The target is SecB from Dethiosulfovibrionaceae, a chaperone of bacterial protein export. The site is an exposed β-strand edge and the helical surface beside it, and the design is a 71-residue minibinder.

Target sequence: MKEIRLADFRAENLIFSINHQFKPSDKQVPLALRVNQRVRMSAKPEEPVFLNMALTVFGDAEKNNYPFTVVADVTGVFFVNAEGQDREAILKDHGLEILMPYMRAMVSQLVSLANLPTPVILPPLDADAFHSEPTAEPEADGESAEAEEPKE

Starting binder: SIYEYESTADFPISIQELRDAALAKENPYELGPVYAEEFELGGRPFRLVVYAYFDEQGRLHLDPDVQRVRQ

Co-folded model of the target and the binder:
Amino acid sequence: MKEIRLADFRAENLIFSINHQFKPSDKQVPLALRVNQRVRMSAKPEEPVFLNMALTVFGDAEKNNYPFTVVADVTGVFFVNAEGQDREAILKDHGLEILMPYMRAMVSQLVSLANLPTPVILPPLDADAFHSEPTAEPEADGESAEAEEPKE
Amino acid sequence: SIYEYESTADFPISIQELRDAALAKENPYELGPVYAEEFELGGRPFRLVVYAYFDEQGRLHLDPDVQRVRQ
């Protein structure tokens, strides 16, 4: 019999937010990563347990002068087949491990954080508008010489 | 009767170090680990692993993963 099971999963927040007040400089901005866990449970063994996990990149971007913020914030609803202190111990041992694959599915967009292009782009709906540009115009990204040198 | 707790870990990771480690991989275009750090969350040991690769446009992709460390 399983001692813990995930009964439900939901994303509380999936946020990408540009800091329009960002002031570029010569100083390198670190990848500021935060992992947060919050738990809420009752002493009653038949009641669900709520485990929240949040991953934040560049938190408080305006105050810290980070270029953007990304937040992935998910909650798992668990039932723990145990009482008393065993409920807490089982959740601490297994909860995040069970929840982490769902978190990773939500945060796949973080894979380009070091080189994120500035805009969140809605796809163009008009596929016919693609031959207006002269070839002499330099194209910013997509050059073959790539790994951009860090300038941040 | 309601029990609540919160735990947090912060990682100010050098992007230059991540980029340098990603370039030093045998194949920079394949996803692979470039950073690892053990930490505690809620009194249990975990490991932060950052995986990285470069795409065809030369952009660095970073994929953090939190792994349970078992004794």

At the start, the binder's first strand pairs with the target backbone from L31 to A43, while its later strands reach target K92, D93, L96, E97, M100 and R104. All structures and binding outcomes here come from computation, and none has been measured. Mutations are always in the binder, and each step is compared with the baseline, the best design so far.

## Step 1: R19L/F46Y/D63E

Binder R19 has no lasting target contact, F46 rests on target L96, and D63 forms a salt bridge with target R104. The variant ranks better and becomes the baseline. Y46 reaches target M100 as well as L96, E63 loses the bridge, and L19 stays unengaged. The binder also shifts, bringing P12 against target P30 and I15 against target Q28 and L122. Broader packing may explain the gain, but no single mutation can be credited.

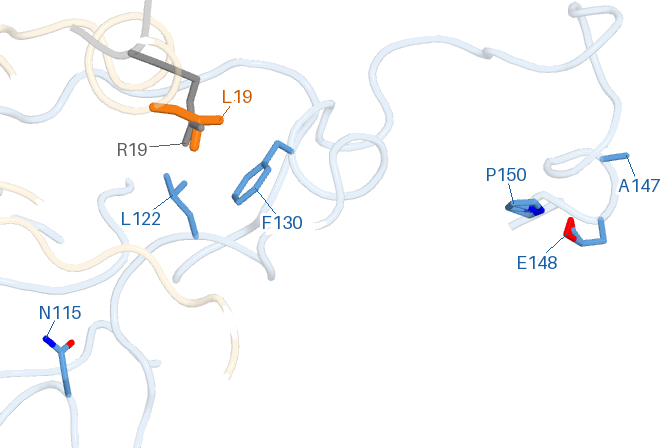
R19L with target N115, L122 and F130, showing the old side chain in gray, the new in orange and target residues in blue. These views use one predicted model apiece and draw its polar contacts as dashes; a bond that most other predictions lack is treated as absent in the text.

## Step 2: E6N/P12M/G58V

E6 touches target N36 and R38, P12 meets target P30, and G58 shares a backbone hydrogen bond with target L125. The ranking hardly moves, so the baseline stays. N6 keeps both partners, M12 adds target A32, and V58 loses its bond, so gains and losses may cancel.

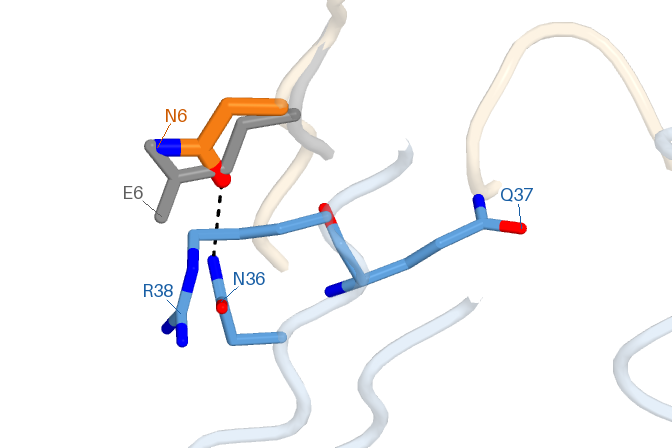
E6N beside target N36, Q37 and R38.

## Step 3: T8Y/L48Y/R59N

T8 lies against target R34 and hydrogen-bonds to N36, L48 covers target L33, and R59 has no steady partner. This set ranks far worse. The binder cannot be placed reliably, so crowding by the larger tyrosines is only a guess.

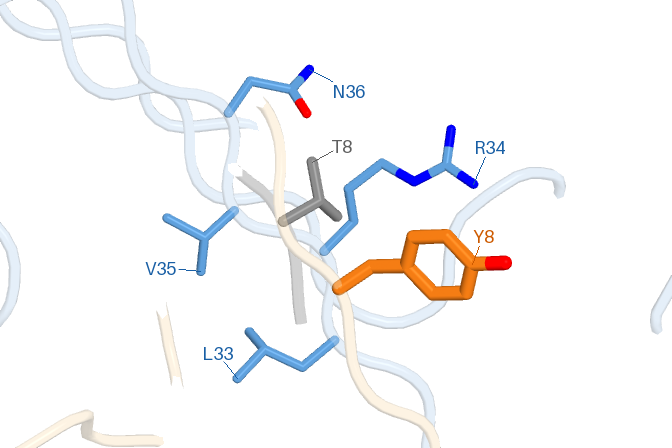
T8Y along target L33 to N36.

## Step 4: S1Y/L19M/L60G

S1 pairs with the backbone of target A43, whereas L19 and L60 make no regular contact. Binding is predicted to be much weaker. Y1 only grazes target M41, and the shifted binder gives up the P12 and I15 contacts gained in step 1, though it makes others. Glycine, a poor strand former, may also loosen the fourth strand.

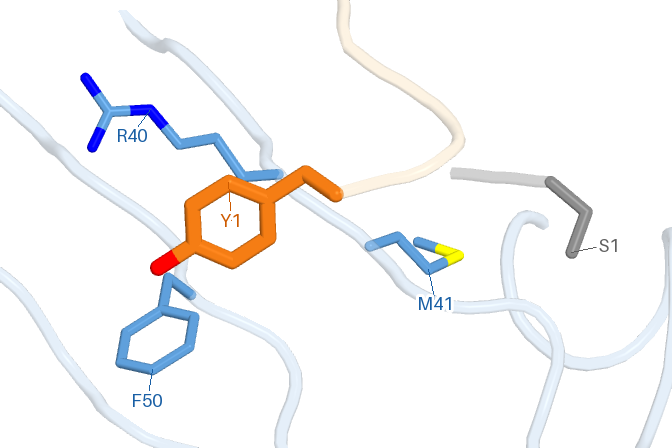
S1Y near target R40, M41 and F50, with the old binder overlaid on the new pose.

## Step 5: F11Y/L41A/R44E

F11 pairs with and covers target L33, L41 touches target Q37, and R44 lies along target K92 while bridging to D93. Together these are predicted to be very harmful, and no trustworthy complex emerges. Plausibly, glutamate repels target D93 and alanine leaves a packing gap.

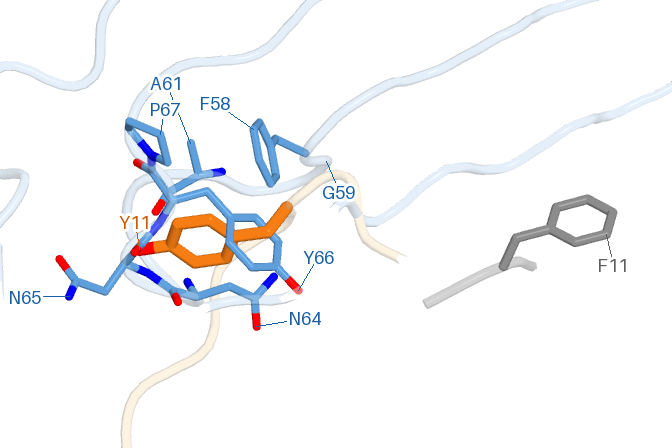
F11Y overlaid on the earlier pose, with target F58, N65 and Y66.

## Step 6: Q16I/F54M/R59M

Q16 hydrogen-bonds to target Q28, F54 sits against target L125 and F130, and R59 is unengaged. The result ranks far worse. I16 still touches Q28 but loses the hydrogen bonds, and M54 loses both partners. A new contact between M59 and target P119 apparently cannot compensate.

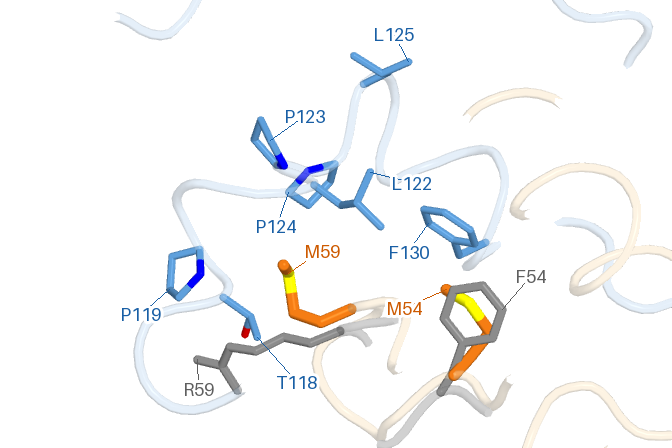
R59M and F54M with target P119, L125 and F130.

## Step 7: I2T/L41F/V66Y

I2 touches target R40, L41 meets target Q37, and V66 nestles among target V35, M53 and M100. This variant is predicted to bind much more weakly. T2 keeps its contact, F41 adds target V35 and L96, and Y66 trades M53 for target L55. The rings may push the binder out of position, since S7 loses its side-chain hydrogen bond to Q37 and I15 loses packing.

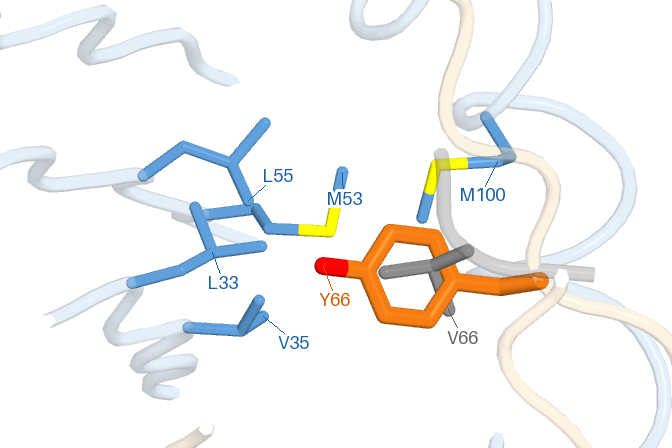
V66Y among target V35, M53, L55 and M100.

## Step 8: E4L/R59K/L62K

E4 forms a salt bridge with target R40, L62 brushes target L31, and R59 has no stable contact. The design ranks far worse, with its docking left uncertain. Leucine cannot keep the bridge, and lysine may be unwelcome near the nonpolar L31.

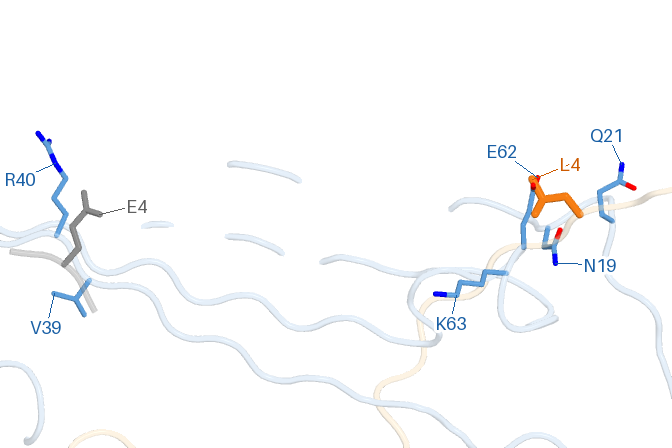
E4L overlaid on the earlier pose, near target V39 and R40.

## Step 9: P12K/Y46K/E63D

P12 rests on target P30, Y46 covers target L96 and M100, and E63 has no steady partner. Predicted binding is tighter, and this becomes the baseline. K12 keeps P30, D63 restores the bridge to target R104, and K46 bridges to target D93 while still touching L96. As the binder shifts, G42 gains a hydrogen bond to target K92, though some contacts elsewhere go. Lysine's greasy stem and charged tip seem suited to the L96/D93 boundary, but its effect is not isolated.

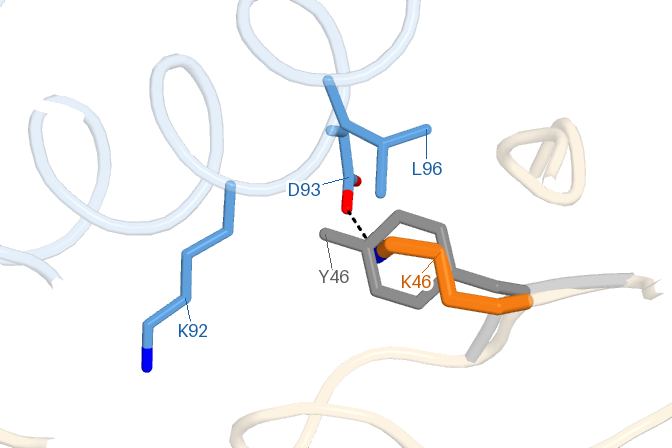
Y46K with target K92, D93 and L96, the old binder overlaid on the new pose.

## Step 10: L19Y/V50F/Q57A

None of these three residues consistently touches the target. The mutations are predicted to be harmless but bring no gain and are not kept. Y19 skims target L122 and L125, and F50 reaches target L31 as binder L18 leaves it, which looks like an even exchange.

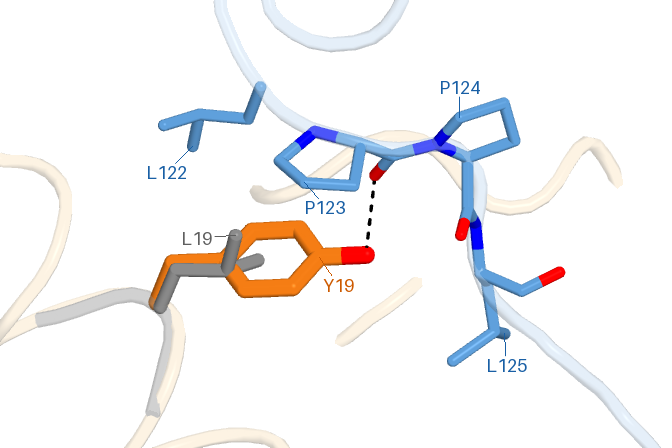
L19Y near target L122 to L125, the old binder overlaid on the new pose.

## Step 11: K46D/V66F/Q71K

K46 engages target D93 and L96, V66 contacts target V35, L96 and M100, and Q71 is unengaged. This combination ranks worse. D46 keeps L96 but loses the bridge, F66 swaps L96 for target L55, and K71 finds no partner. Repulsion from D93, extra bulk at position 66, or both could be responsible.

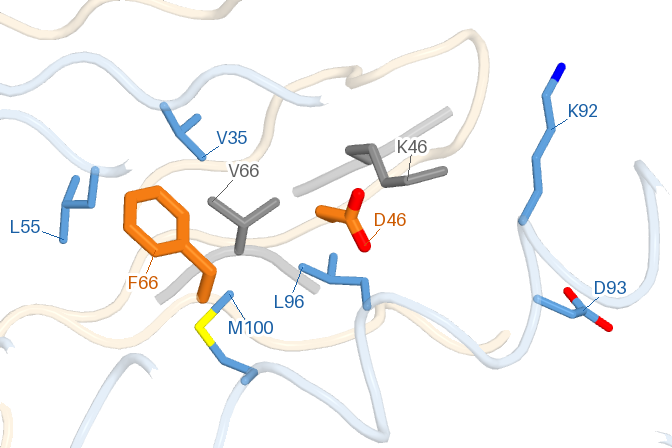
V66F and K46D with target V35, L55, D93, L96 and M100.

## Step 12: R44L/K46H/Y53F

R44 and K46 both bridge to target D93 and lean on its helix, while Y53 makes no lasting contact. Predicted binding is essentially unchanged, and the baseline stands. Both bridges disappear, leaving L44 on target K92, H46 just reaching target L96, and F53 unengaged. New packing by binder F54, L62 and P64 may compensate, so these bridges appear replaceable.

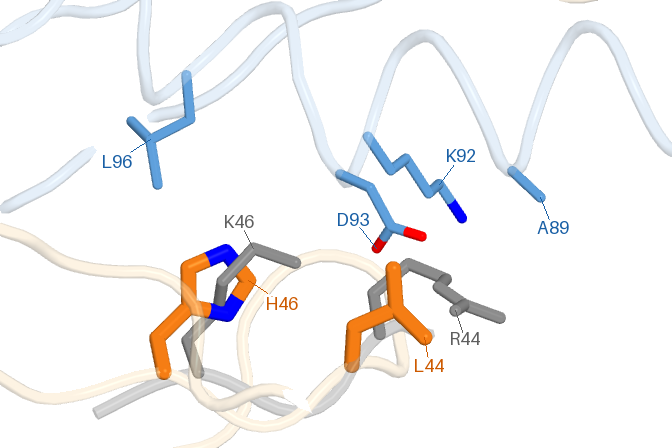
R44L and K46H facing target A89, K92, D93 and L96.

## Step 13: L48I/Y53L/R68H

L48 covers target L33, Y53 has no partner, and R68 lies along target D93 and H94 while bridging to E97. The variant ranks about level and is set aside. I48 only grazes L33, L53 adds nothing, and H68 retains D93 and E97 without the bridge. A new salt bridge from E6 to target R38 may offset this.

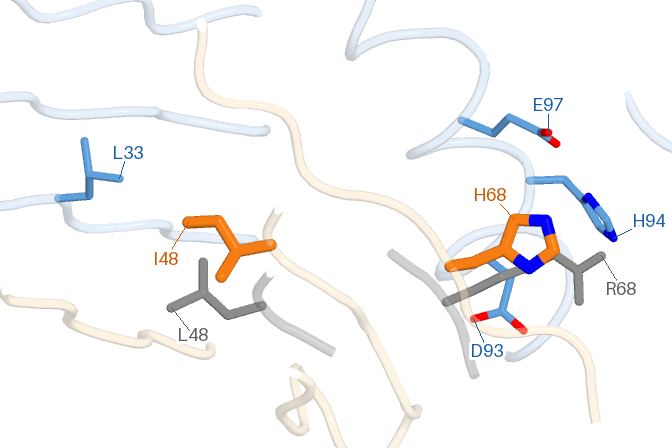
R68H and L48I with target L33, D93, H94 and E97.

## Step 14: A9N/S14N/Q16L

A9 pairs with the backbone of target V35, S14 is unengaged, and Q16 hydrogen-bonds to target Q28. The predicted effect is neutral, so nothing carries forward. N9 keeps the backbone bond, L16 rests against Q28, and N14 now hydrogen-bonds to it, perhaps taking over the role of Q16.

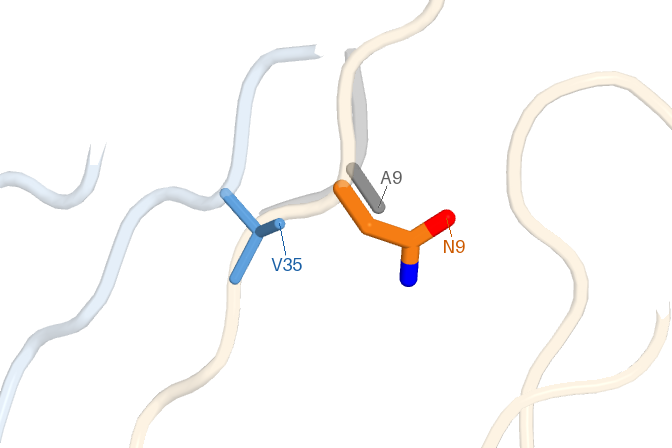
A9N beside target V35.

## Step 15: E6L/L41E/H61Y

E6 hydrogen-bonds to target N36 and touches R38, L41 meets target Q37, and H61 brushes target P123. Much weaker binding is predicted, with no dependable structure to inspect. Leucine cannot supply the hydrogen bond that both glutamate and asparagine make at position 6, and E41 may put a charge in nonpolar surroundings.

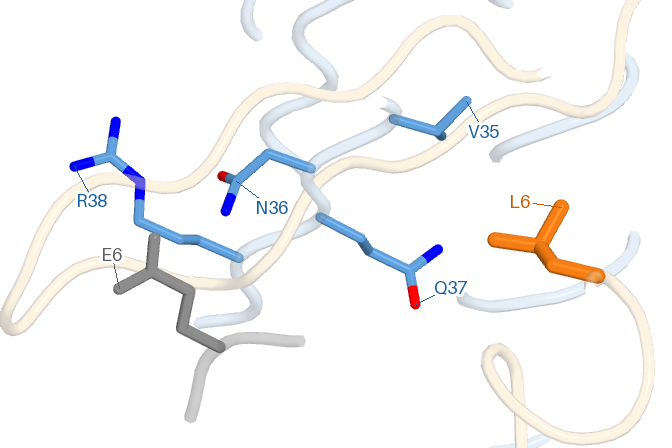
E6L overlaid on the earlier pose, along target V35 to R38.

## Step 16: F11L/I15V/L18P

F11 covers target L33, I15 touches target P30 and L31, and L18 also meets L31. The set ranks far worse. L11 retains only its backbone bond, V15 keeps only P30, and P18 loses contact. The likely cost is a stripped hydrophobic patch, and proline may also distort the binder's helix.

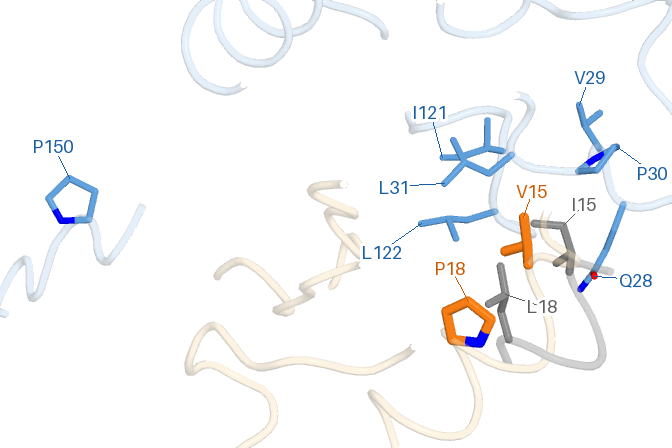
I15V and L18P near target Q28, P30 and L31.

## Step 17: Y5G/A9V/L41A

Y5 pairs with target V39 and hydrogen-bonds to E88 and K92, A9 pairs with target V35, and L41 touches target Q37. This is predicted to be severely harmful, and the binding mode is unresolved. Glycine removes the ring and may destabilize the pairing strand, though A41 also appears in the poorly ranked step 5.

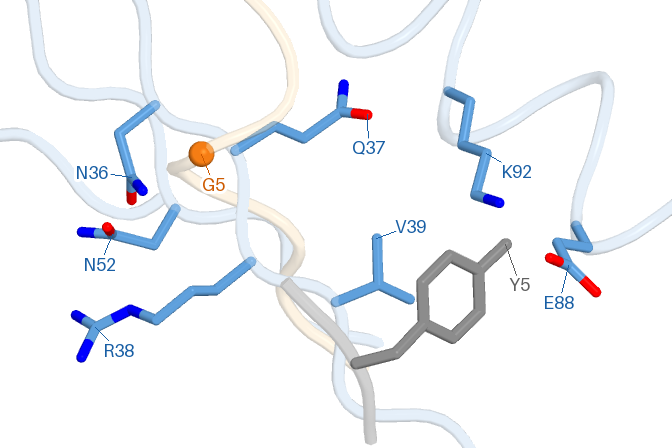
Y5G overlaid on the earlier pose, with target V39, E88 and K92.

## Step 18: Y5F/L60V/R68K

Y5 engages target V39, E88 and K92, L60 skims target P123, and R68 contacts target D93, H94 and E97. The ranking is about the same, leaving the baseline in place. F5 keeps the backbone pairing and K92 packing, V60 grazes target L125, and K68 keeps its neighbors without the E97 bridge. The tyrosine hydroxyl and that bridge both seem dispensable.

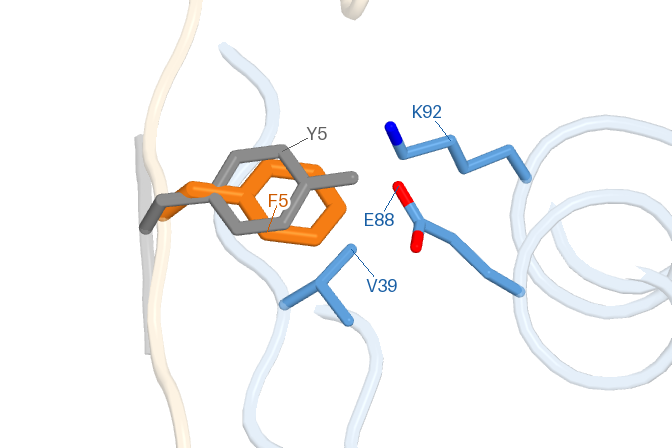
Y5F with target V39, E88 and K92.

## The resulting design

The best design is the one from step 9. It differs from the start by P12K/R19L/F46K and ranks far better than it.

Final binder: SIYEYESTADFKISIQELLDAALAKENPYELGPVYAEEFELGGRPKRLVVYAYFDEQGRLHLDPDVQRVRQ

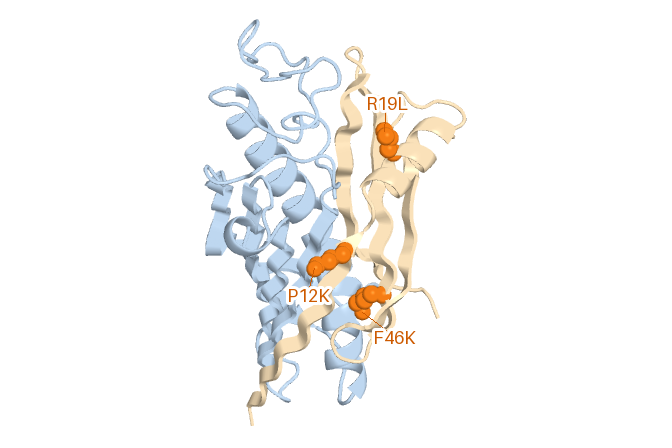
The final complex, with the target pale blue, the binder pale orange and side chains changed from the start as orange spheres.

The predictions favor an intact first strand paired along target L31 to A43. On it, they suggest an aromatic ring at binder position 5 and polar side chains at 4, 6 and 8, facing target R40, R38, N36 and R34. They also favor hydrophobic cover of target L31 and L33 by binder F11, I15 and L18, and a hydrogen bond to target Q28 from position 14 or 16.

Moderately sized aliphatic residues look best at binder 41 and 66, since every variant replacing L41 or V66 ranks lower. Basic residues at 44, 46 and 68 complement target D93 and E97, as aspartates at 63 and 65 do target R104, although several of these bridges can be traded away. Because the mutations come in groups, each preference is an inference. On that footing, the predictions argue against acids facing target D93, large rings at 41, 48 or 66, new glycines in strands and proline within the binder's helix.